# A minibinder against a bacterial MOSC domain-containing protein

The starting design is a 66-residue minibinder that rests two helices, an acidic loop and its N-terminal tail against a bacterial MOSC domain-containing protein. All structures and binding outcomes here come from computed models of the complex, not from measurement.

Target sequence: MAFFRSKDSQLGHLLRTLPQTGTLTWIGVRPARLTPLQSLDSVEAVTDQGLAGDHFNGKPGSKRQITLIQAEHIAAVASMLHSPQIDPGLLRRNLVVRGINLLALKDQQFWVGEVLLQTTGLCHPCSRMETNLGPGGYNAMRGHGGLTAQILQGGHLHVGDVVRINL

Starting design: QEPPVLSDDDYLVMISEALADYDSQHPGEPATVDDVMALWDQDDMPPENYQRMRALLKARLAARAQ

Folding the sequences together gives this model.
Amino acid sequence: MAFFRSKDSQLGHLLRTLPQTGTLTWIGVRPARLTPLQSLDSVEAVTDQGLAGDHFNGKPGSKRQITLIQAEHIAAVASMLHSPQIDPGLLRRNLVVRGINLLALKDQQFWVGEVLLQTTGLCHPCSRMETNLGPGGYNAMRGHGGLTAQILQGGHLHVGDVVRINL
Amino acid sequence: QEPPVLSDDDYLVMISEALADYDSQHPGEPATVDDVMALWDQDDMPPENYQRMRALLKARLAARAQ
């Protein structure tokens, strides 16, 4: 903190300048192991746990309670794989967000509708992406895999919800 | 269909990237095996490989503590 009053504080201002808002375009939960995510129009986000009905439902304090990926990155992955589209359910991320740079939300708190999230890290791809997306799928997801987050304030998520940084 | 099998060196690269990300996100909070491994879904790799990655991470964290 003291160090935002120096060179890093100017960079801190740049990093916090995010007037754009995004849109939640897709919600998915995995009801059982080793299945694609099932899409939902709405879901309850449970404070400090995860999404109702998701097989991966974290414990309080888990660094991975919910995952997000940027719709623009899905399009980039599809392009790099020479595919017309990718079913979001194959990506094993809960929320697809469009219209805001998710990496700008890294290290930040942000709203998705009435739900408050805190990013906790990059959502790293692993070898299952090669199985799900075919040859080159793991590599195409590197740098485009989205974020992990904790749920600070629960509520209901709906497709169409506004995504905005919490300043 | 089983995910590709990665080598220990492959996992060490992934661990190095994950630790760099974790450290930047959690300054002043020592990394633990459980917290860093939570950044992956156990179902994203074969069970034996998940345990191997976990063991490699544990050794890496022990080496950092010296």
């Amino acid at each position: 903190m003291a160090f935002f009053r120096s060179k890093d504080s100017q960079l801190g201002h740049l990093l916090r300048t995010l007037p754009q808002t995004g849109t939640l375009t897709w919600i998915g939960v995995r009801p059982a192991r080793l299945t694609p995510l099932q899409s939902l129009d709405s879901v309850e986000a449970v404070t400090d746990q995860g999404l109702a009905g998701d097989h991966f439902n974290g414990k309080p304090g888990s660094k991975r309670q919910i995952t997000l990926i940027q719709a623009e990155h899905i399009a980039a992955v599809a392009s790099m794989l020479h595919s017309p589209q990718i079913d979001p359910g194959l990506l094993r991320r809960n929320l697809v967000v469009r219209g805001i740079n998710l990496l700008a939300l890294k290290d930040q708190q942000f709203w998705v509708g009435e739900v408050l999230l805190q990013t906790t890290g990059l959502c790293h791809p692993c070898s299952r992406m090669e199985t799900n997306l075919g040859p080159g799928g793991y590599n195409a997801m590197r740098g485009h895999g989205g974020l992990t987050a904790q749920i600070l304030q629960g509520g209901h998520l709906h497709v169409g919800d506004v995504v905005r940084i919490n300043l | 269909q089983e995910p590709p099998v990665l080598s220990d060196d492959d996992y060490l690269v992934m661990i190095s990237e994950a630790l760099a990300d974790y450290d930047s996100q959690h300054p002043g909070e020592p990394a633990t095996v459980d917290d860093v491994m939570a950044l992956w879904d156990q179902d994203d790799m074969p069970p034996e490989n998940y345990q191997r990655m976990r063991a490699l991470l544990k050794a890496r964290l022990a080496a950092r503590a010296q």

On binder helix 1, Glu17 and Asp21 form salt bridges with target Arg142 and Lys106, while Gln25 lies along the target strand around Thr120. Binder Leu39, on helix 2, and the adjacent Trp40 meet target His124. The binder loop carrying Asp41, Asp43 and Asp44 faces target Arg30, Arg33 and Arg92, and the tail lies against the target helix at Ser127.

Each variant is made from the working design, the best one so far, and compared with it. Residues below belong to the binder unless marked as the target's.

## D21L

D21L, placed in the starting design, shifts predicted binding very unfavorably. Asp21 pairs with target Lys106 and hydrogen-bonds to the backbone of target Leu122. Leucine is similar in size but can do neither, and the variant has no reliable docked position. An acidic, polar side chain probably suits this basic surface better.

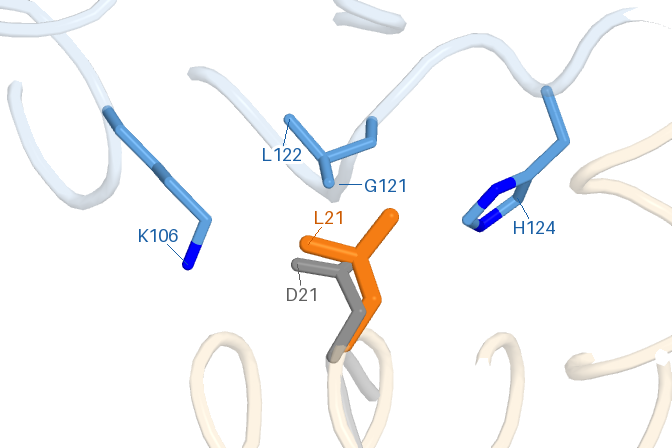
D21L laid onto the earlier pose, with the old side chain in gray, the new one in orange and target Lys106, Leu122 and His124 in blue. Here and below, any dashes link polar atoms that lie close in one sampled model; the text goes by what most predictions agree on, which may be fewer bonds.

## P3F/D41N

The P3F/D41N form is predicted to grip the target less tightly. Pro3 rests on target Ser127 and Arg128, and Asp41 pairs with target Arg30 and Arg92. The variant cannot be placed with confidence. Removing a charge that faces arginines is a plausible cause, but the bulky phenylalanine may also contribute.

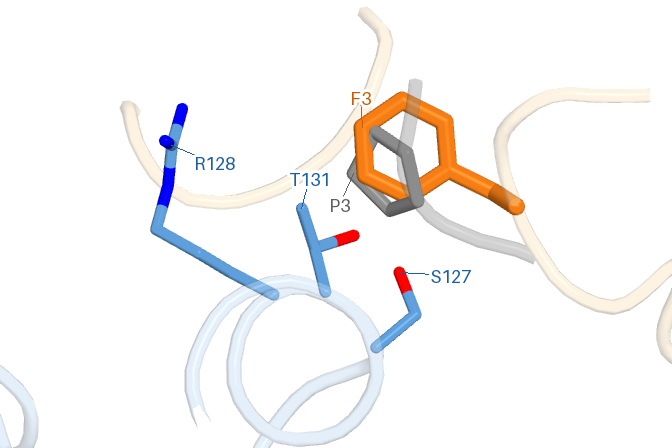
P3F beside target Ser127, Arg128 and Thr131.

## E17R/D21S

Modelled binding after E17R/D21S is far worse than that of the working design. Arginine puts a positive charge where Glu17 pairs with target Arg142, and serine removes the charge facing target Lys106. No dependable pose emerges. Poorer charge matching is a likely reason, though the two effects cannot be separated.

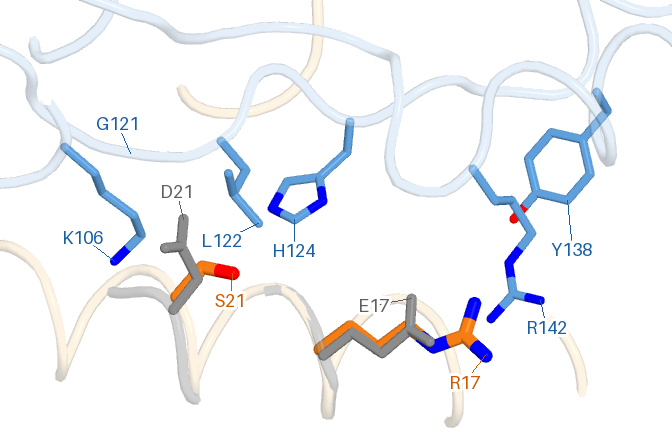
E17R/D21S laid onto the earlier pose, near target Lys106, Leu122, His124 and Arg142.

## A38W

The bottom line on A38W is much poorer predicted binding. Ala38, on helix 2, only grazes target Ser62 and Arg64, and with tryptophan the docking becomes uncertain. There is probably too little room for an indole ring.

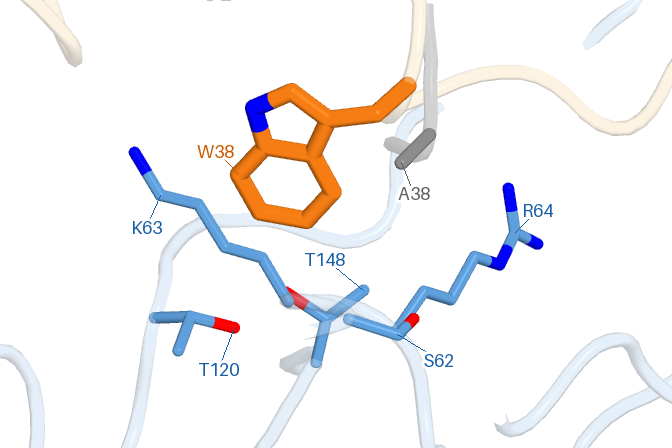
A38W among target Ser62, Lys63, Arg64 and Thr120.

## H26Y/W40F

H26Y/W40F leaves computed binding about where it was, and is not kept. Tyr26 still leans on target Lys63 but lacks the histidine's packing and hydrogen bond with target Thr120. Phe40 preserves the contact with target His124 and adds target Cys126, while Glu29 loses its salt bridge. Keeping both positions aromatic may be why the pair is tolerated.

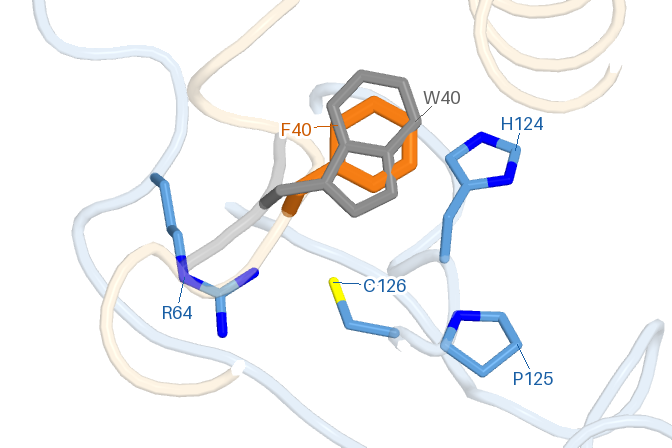
W40F with target Arg64, His124, Pro125 and Cys126.

## Q25M

The Q25M form is expected to hold the target more tightly. Gln25 hydrogen-bonds to target Asp107 and Thr119, whereas methionine lies against target Lys106, Thr120 and Gly121. Nonpolar packing seems to be worth more here than those bonds, even though Asp21 also loses its salt bridge and its bond to the target backbone. Q25M enters the working design.

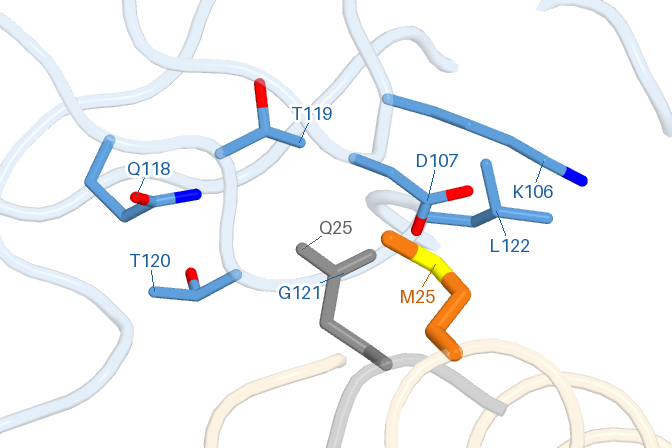
Q25M against target Lys106, Asp107, Thr119, Thr120 and Gly121.

## P4S

Predicted binding after P4S is worse than that of the working design. Serine retains the tail's backbone hydrogen bond to target Ser127 but gives up the proline ring's packing there. That small difference does not by itself establish the cause.

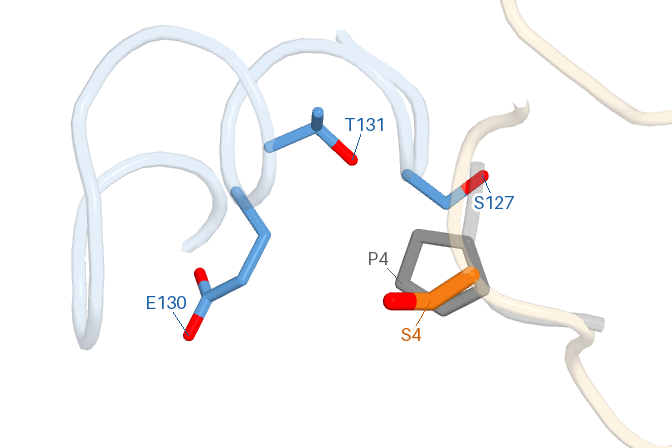
P4S near target Ser127, Glu130 and Thr131.

## L39S/W40D

For L39S/W40D, the result is much poorer computed binding. Both original side chains sit against target His124, and Leu39 also touches target Gly121 and makes backbone hydrogen bonds to target Arg64 and His124. The variant has no trustworthy pose, presumably because small polar residues strip away a hydrophobic patch central to the interface.

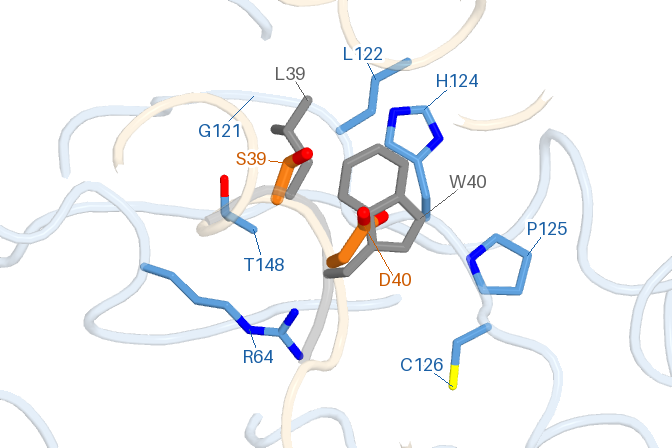
L39S/W40D with target Arg64, Gly121, His124 and Cys126.

## A18H/H26W

A18H/H26W moves predicted binding sharply in the unfavorable direction. Ala18 just brushes target His124, while His26 fits against target Lys63 and hydrogen-bonds to the backbone of target Thr120. The variant's placement is unresolved. Both mutations add bulk, so crowding at either site could be responsible.

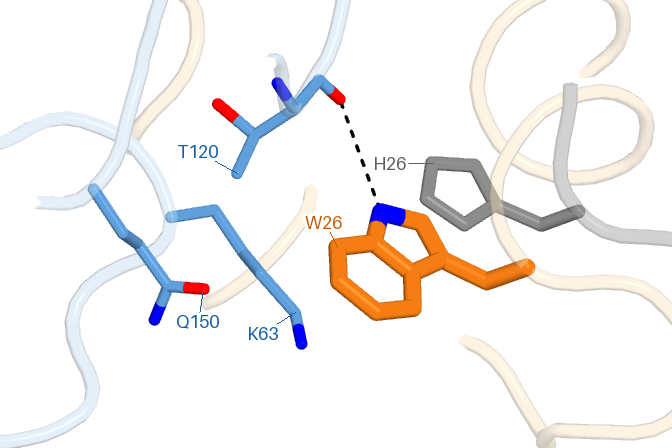
H26W beside target Lys63, Thr120 and Gln150.

## P47T

The P47T form grips the target more tightly in the model. Pro47, on helix 3, makes no lasting target contact, but threonine hydrogen-bonds to target Arg33. That bond may explain the gain, although other contacts shift too: Met14 reaches target Cys126, and Asp41 trades target Arg92 for target Arg64. P47T is carried forward.

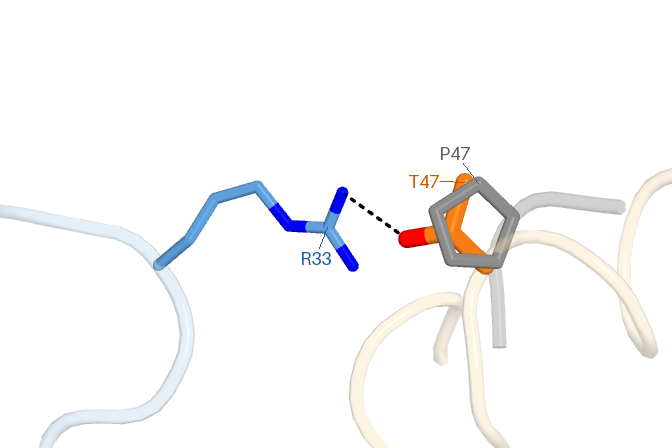
P47T and target Arg33.

## M25W/N49D

Computed binding after M25W/N49D is better than that of the working design. Tryptophan keeps the methionine's contacts, extends to target Leu103, Leu122 and Leu147, and hydrogen-bonds to the backbone of target Thr119. Asp49 bonds to target Ser127, where Asn49 has no stable partner. Filling the leucine-lined site looks like the main benefit, but neither mutation is tested alone. Both are kept.

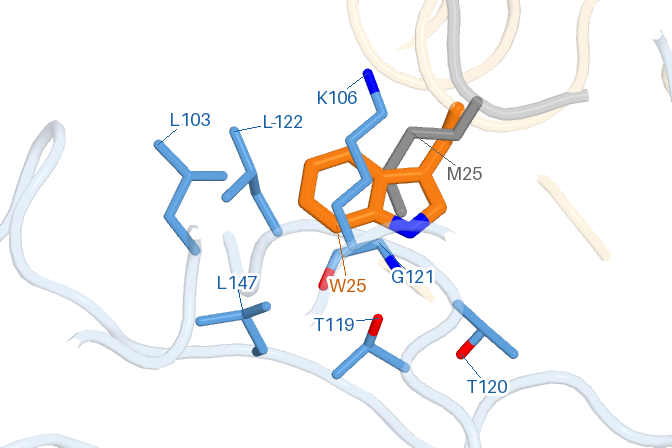
M25W among target Leu103, Lys106, Thr119, Leu122 and Leu147.

## D43E

The bottom line on D43E is essentially unaffected predicted binding. Glutamate preserves the salt bridge to target Arg30 and the hydrogen bonds to target Arg33 and His55, while its packing moves to target His55 and Phe56. The site appears to accept an acid of either length. Asp43 stays.

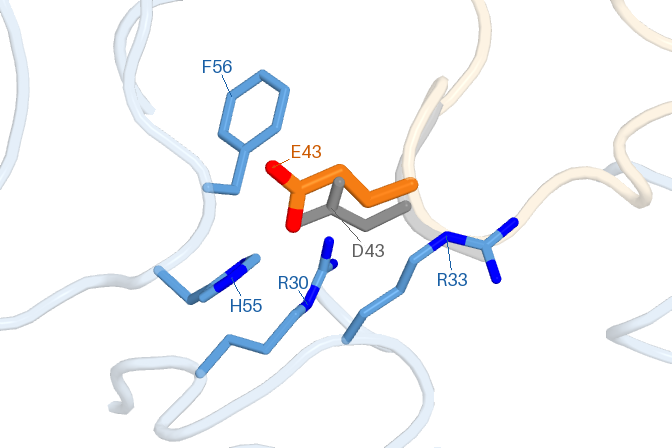
D43E with target Arg30, Arg33, His55 and Phe56.

## P4K

P4K, placed in the working design, leaves modelled binding roughly unchanged and is not adopted. Lysine abandons the proline's contacts with target Ser127 and Glu130, while the acidic loop rearranges its bonds. Proline's packing thus seems dispensable here, and the contacts do not explain why serine fares worse in the earlier design.

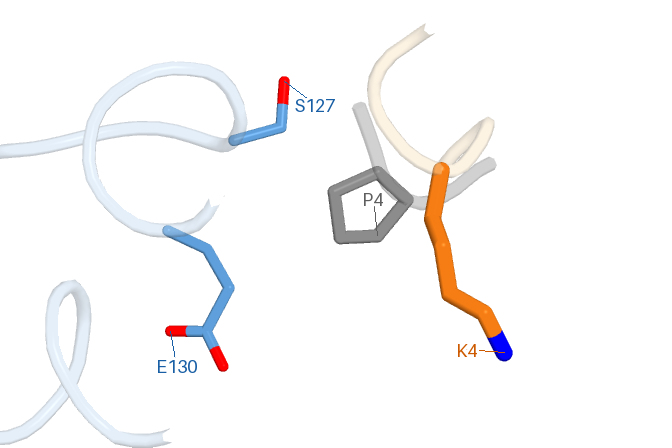
P4K near target Ser127 and Glu130.

## P4L/M45S

The P4L/M45S form is predicted to hold the target less tightly. Leu4 keeps the proline's partners, although neighboring Pro3 loses its own. Met45 lies on target Cys126 and bonds through its backbone to target Arg33, whereas Ser45 only skims that arginine. Lost packing in either the loop or the tail could account for the decline.

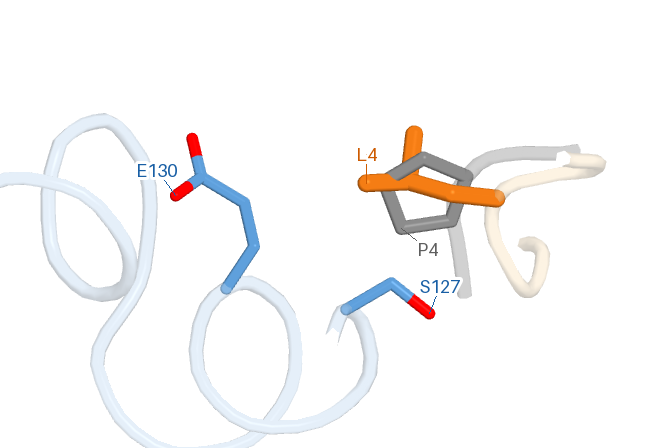
P4L beside target Ser127 and Glu130.

## E17D

Expected binding after E17D is on par with that of the working design. The shorter acid loses the salt bridge to target Arg142 and makes only glancing contact with target His124. Either that bridge matters little or new packing by Leu6, Met14 and Ala38 offsets it. Glu17 stays.

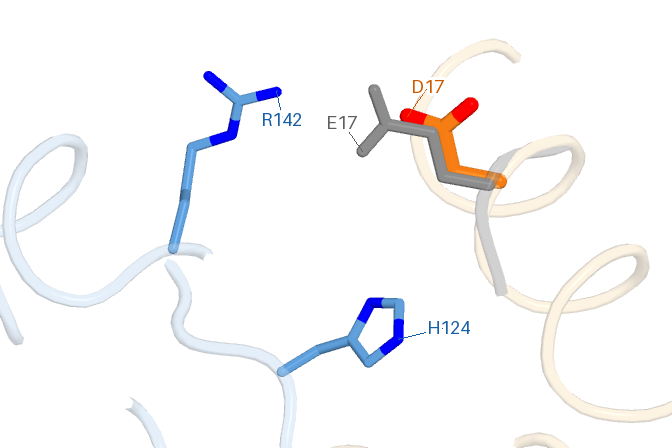
E17D with target His124 and Arg142.

## Q1D/D41E

Q1D/D41E comes out with poorer predicted binding. Position 1 hardly reaches target Thr131 in either form. Glu41 keeps the salt bridge to target Arg30 and adds one to target Arg64, while Leu39 loses its backbone bond to the latter. The contacts offer no clear explanation, and an extra salt bridge evidently guarantees no gain.

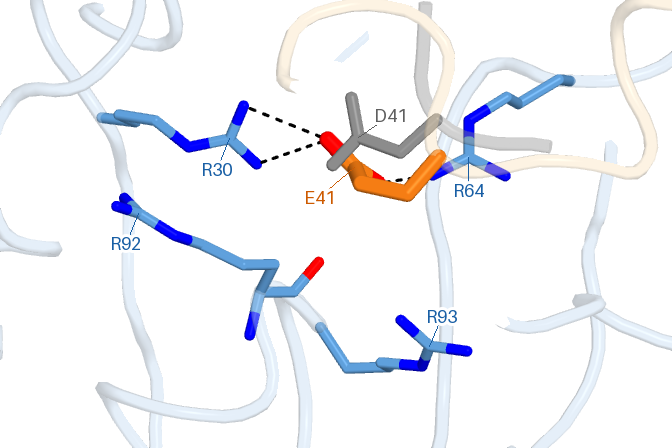
D41E among target Arg30, Arg64, Arg92 and Arg93.

## P3S/V13E

P3S/V13E shifts computed binding favorably. Ser3 stays against target Ser127 and exchanges the proline's contact with target Arg128 for side-chain and backbone hydrogen bonds to target Thr131. Leu6 also settles onto target Ser127. Position 13 has no persistent contact before or after, so a better-anchored tail is the likelier cause, though added negative charge may help. Both mutations join the working design.

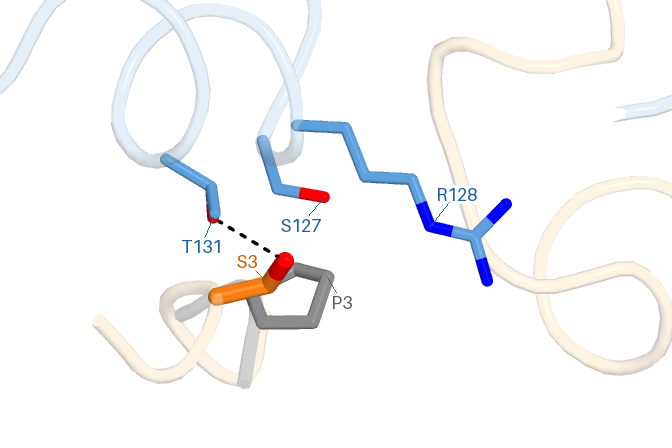
P3S with target Ser127, Arg128 and Thr131.

## D21S/W25S

The D21S/W25S form has a far weaker predicted grip. Ser25 hydrogen-bonds to target Lys106 and Asp107 but vacates the site that tryptophan fills. Ser21 loses the aspartate's bond to target His124 and most of its contact with target Leu122. New polar bonds apparently cannot replace the lost packing, although both mutations may share the cost.

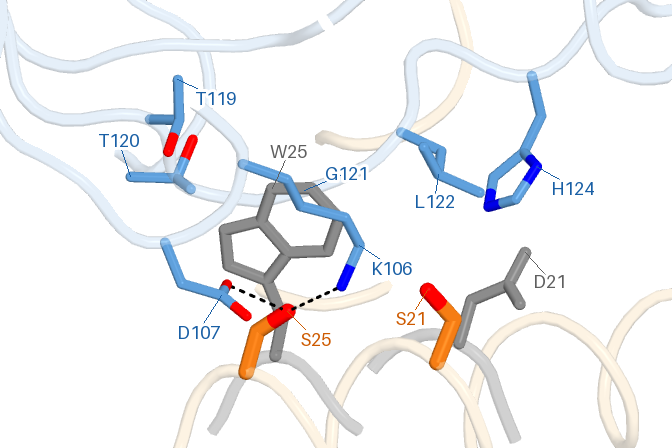
D21S/W25S with target Lys106, Asp107, Leu122 and His124.

## P3S/V13E/Q25W/P47T/N49D

The best design overall carries these five mutations. Its modelled interface is confident, and its predicted binding is far better than that of the starting design.

Final design: QESPVLSDDDYLEMISEALADYDSWHPGEPATVDDVMALWDQDDMPTEDYQRMRALLKARLAARAQ

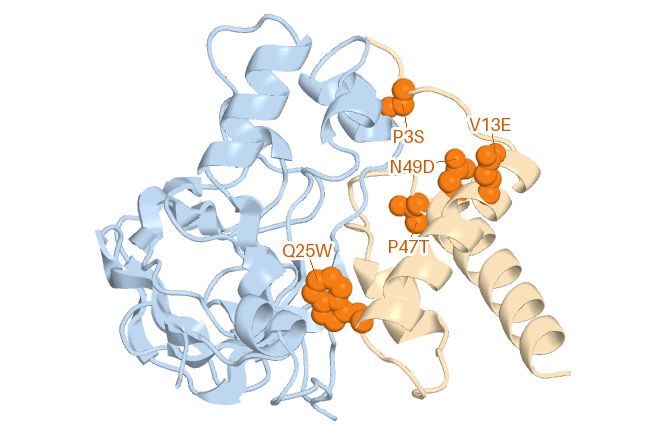
The final complex, with the target in pale blue, the binder in pale orange and the side chains that differ from the start as orange spheres.

## What the target wants from a binder

The predictions favor hydrophobic anchors with acidic residues around them. Position 25 does best with a large, mostly nonpolar side chain, with tryptophan reaching target Leu103, Leu122 and Leu147. Leu39 and an aromatic residue at position 40 cover target His124. Aspartates at 41, 43 and 44 match the target's arginine cluster, and either acid is accepted at 17 and 43. At the edges, hydroxyl side chains at 3 and 47 supply hydrogen bonds to target Thr131 and Arg33.

The predictions disfavor replacing Asp21, since every variant that does so fares far worse, and they disfavor great bulk at 38. Paired mutations give less certain warnings against small polar residues at 25, 39, 40 and 45, added bulk at 18 and 26, a positive charge at 17, and changes to the charge or length of Asp41.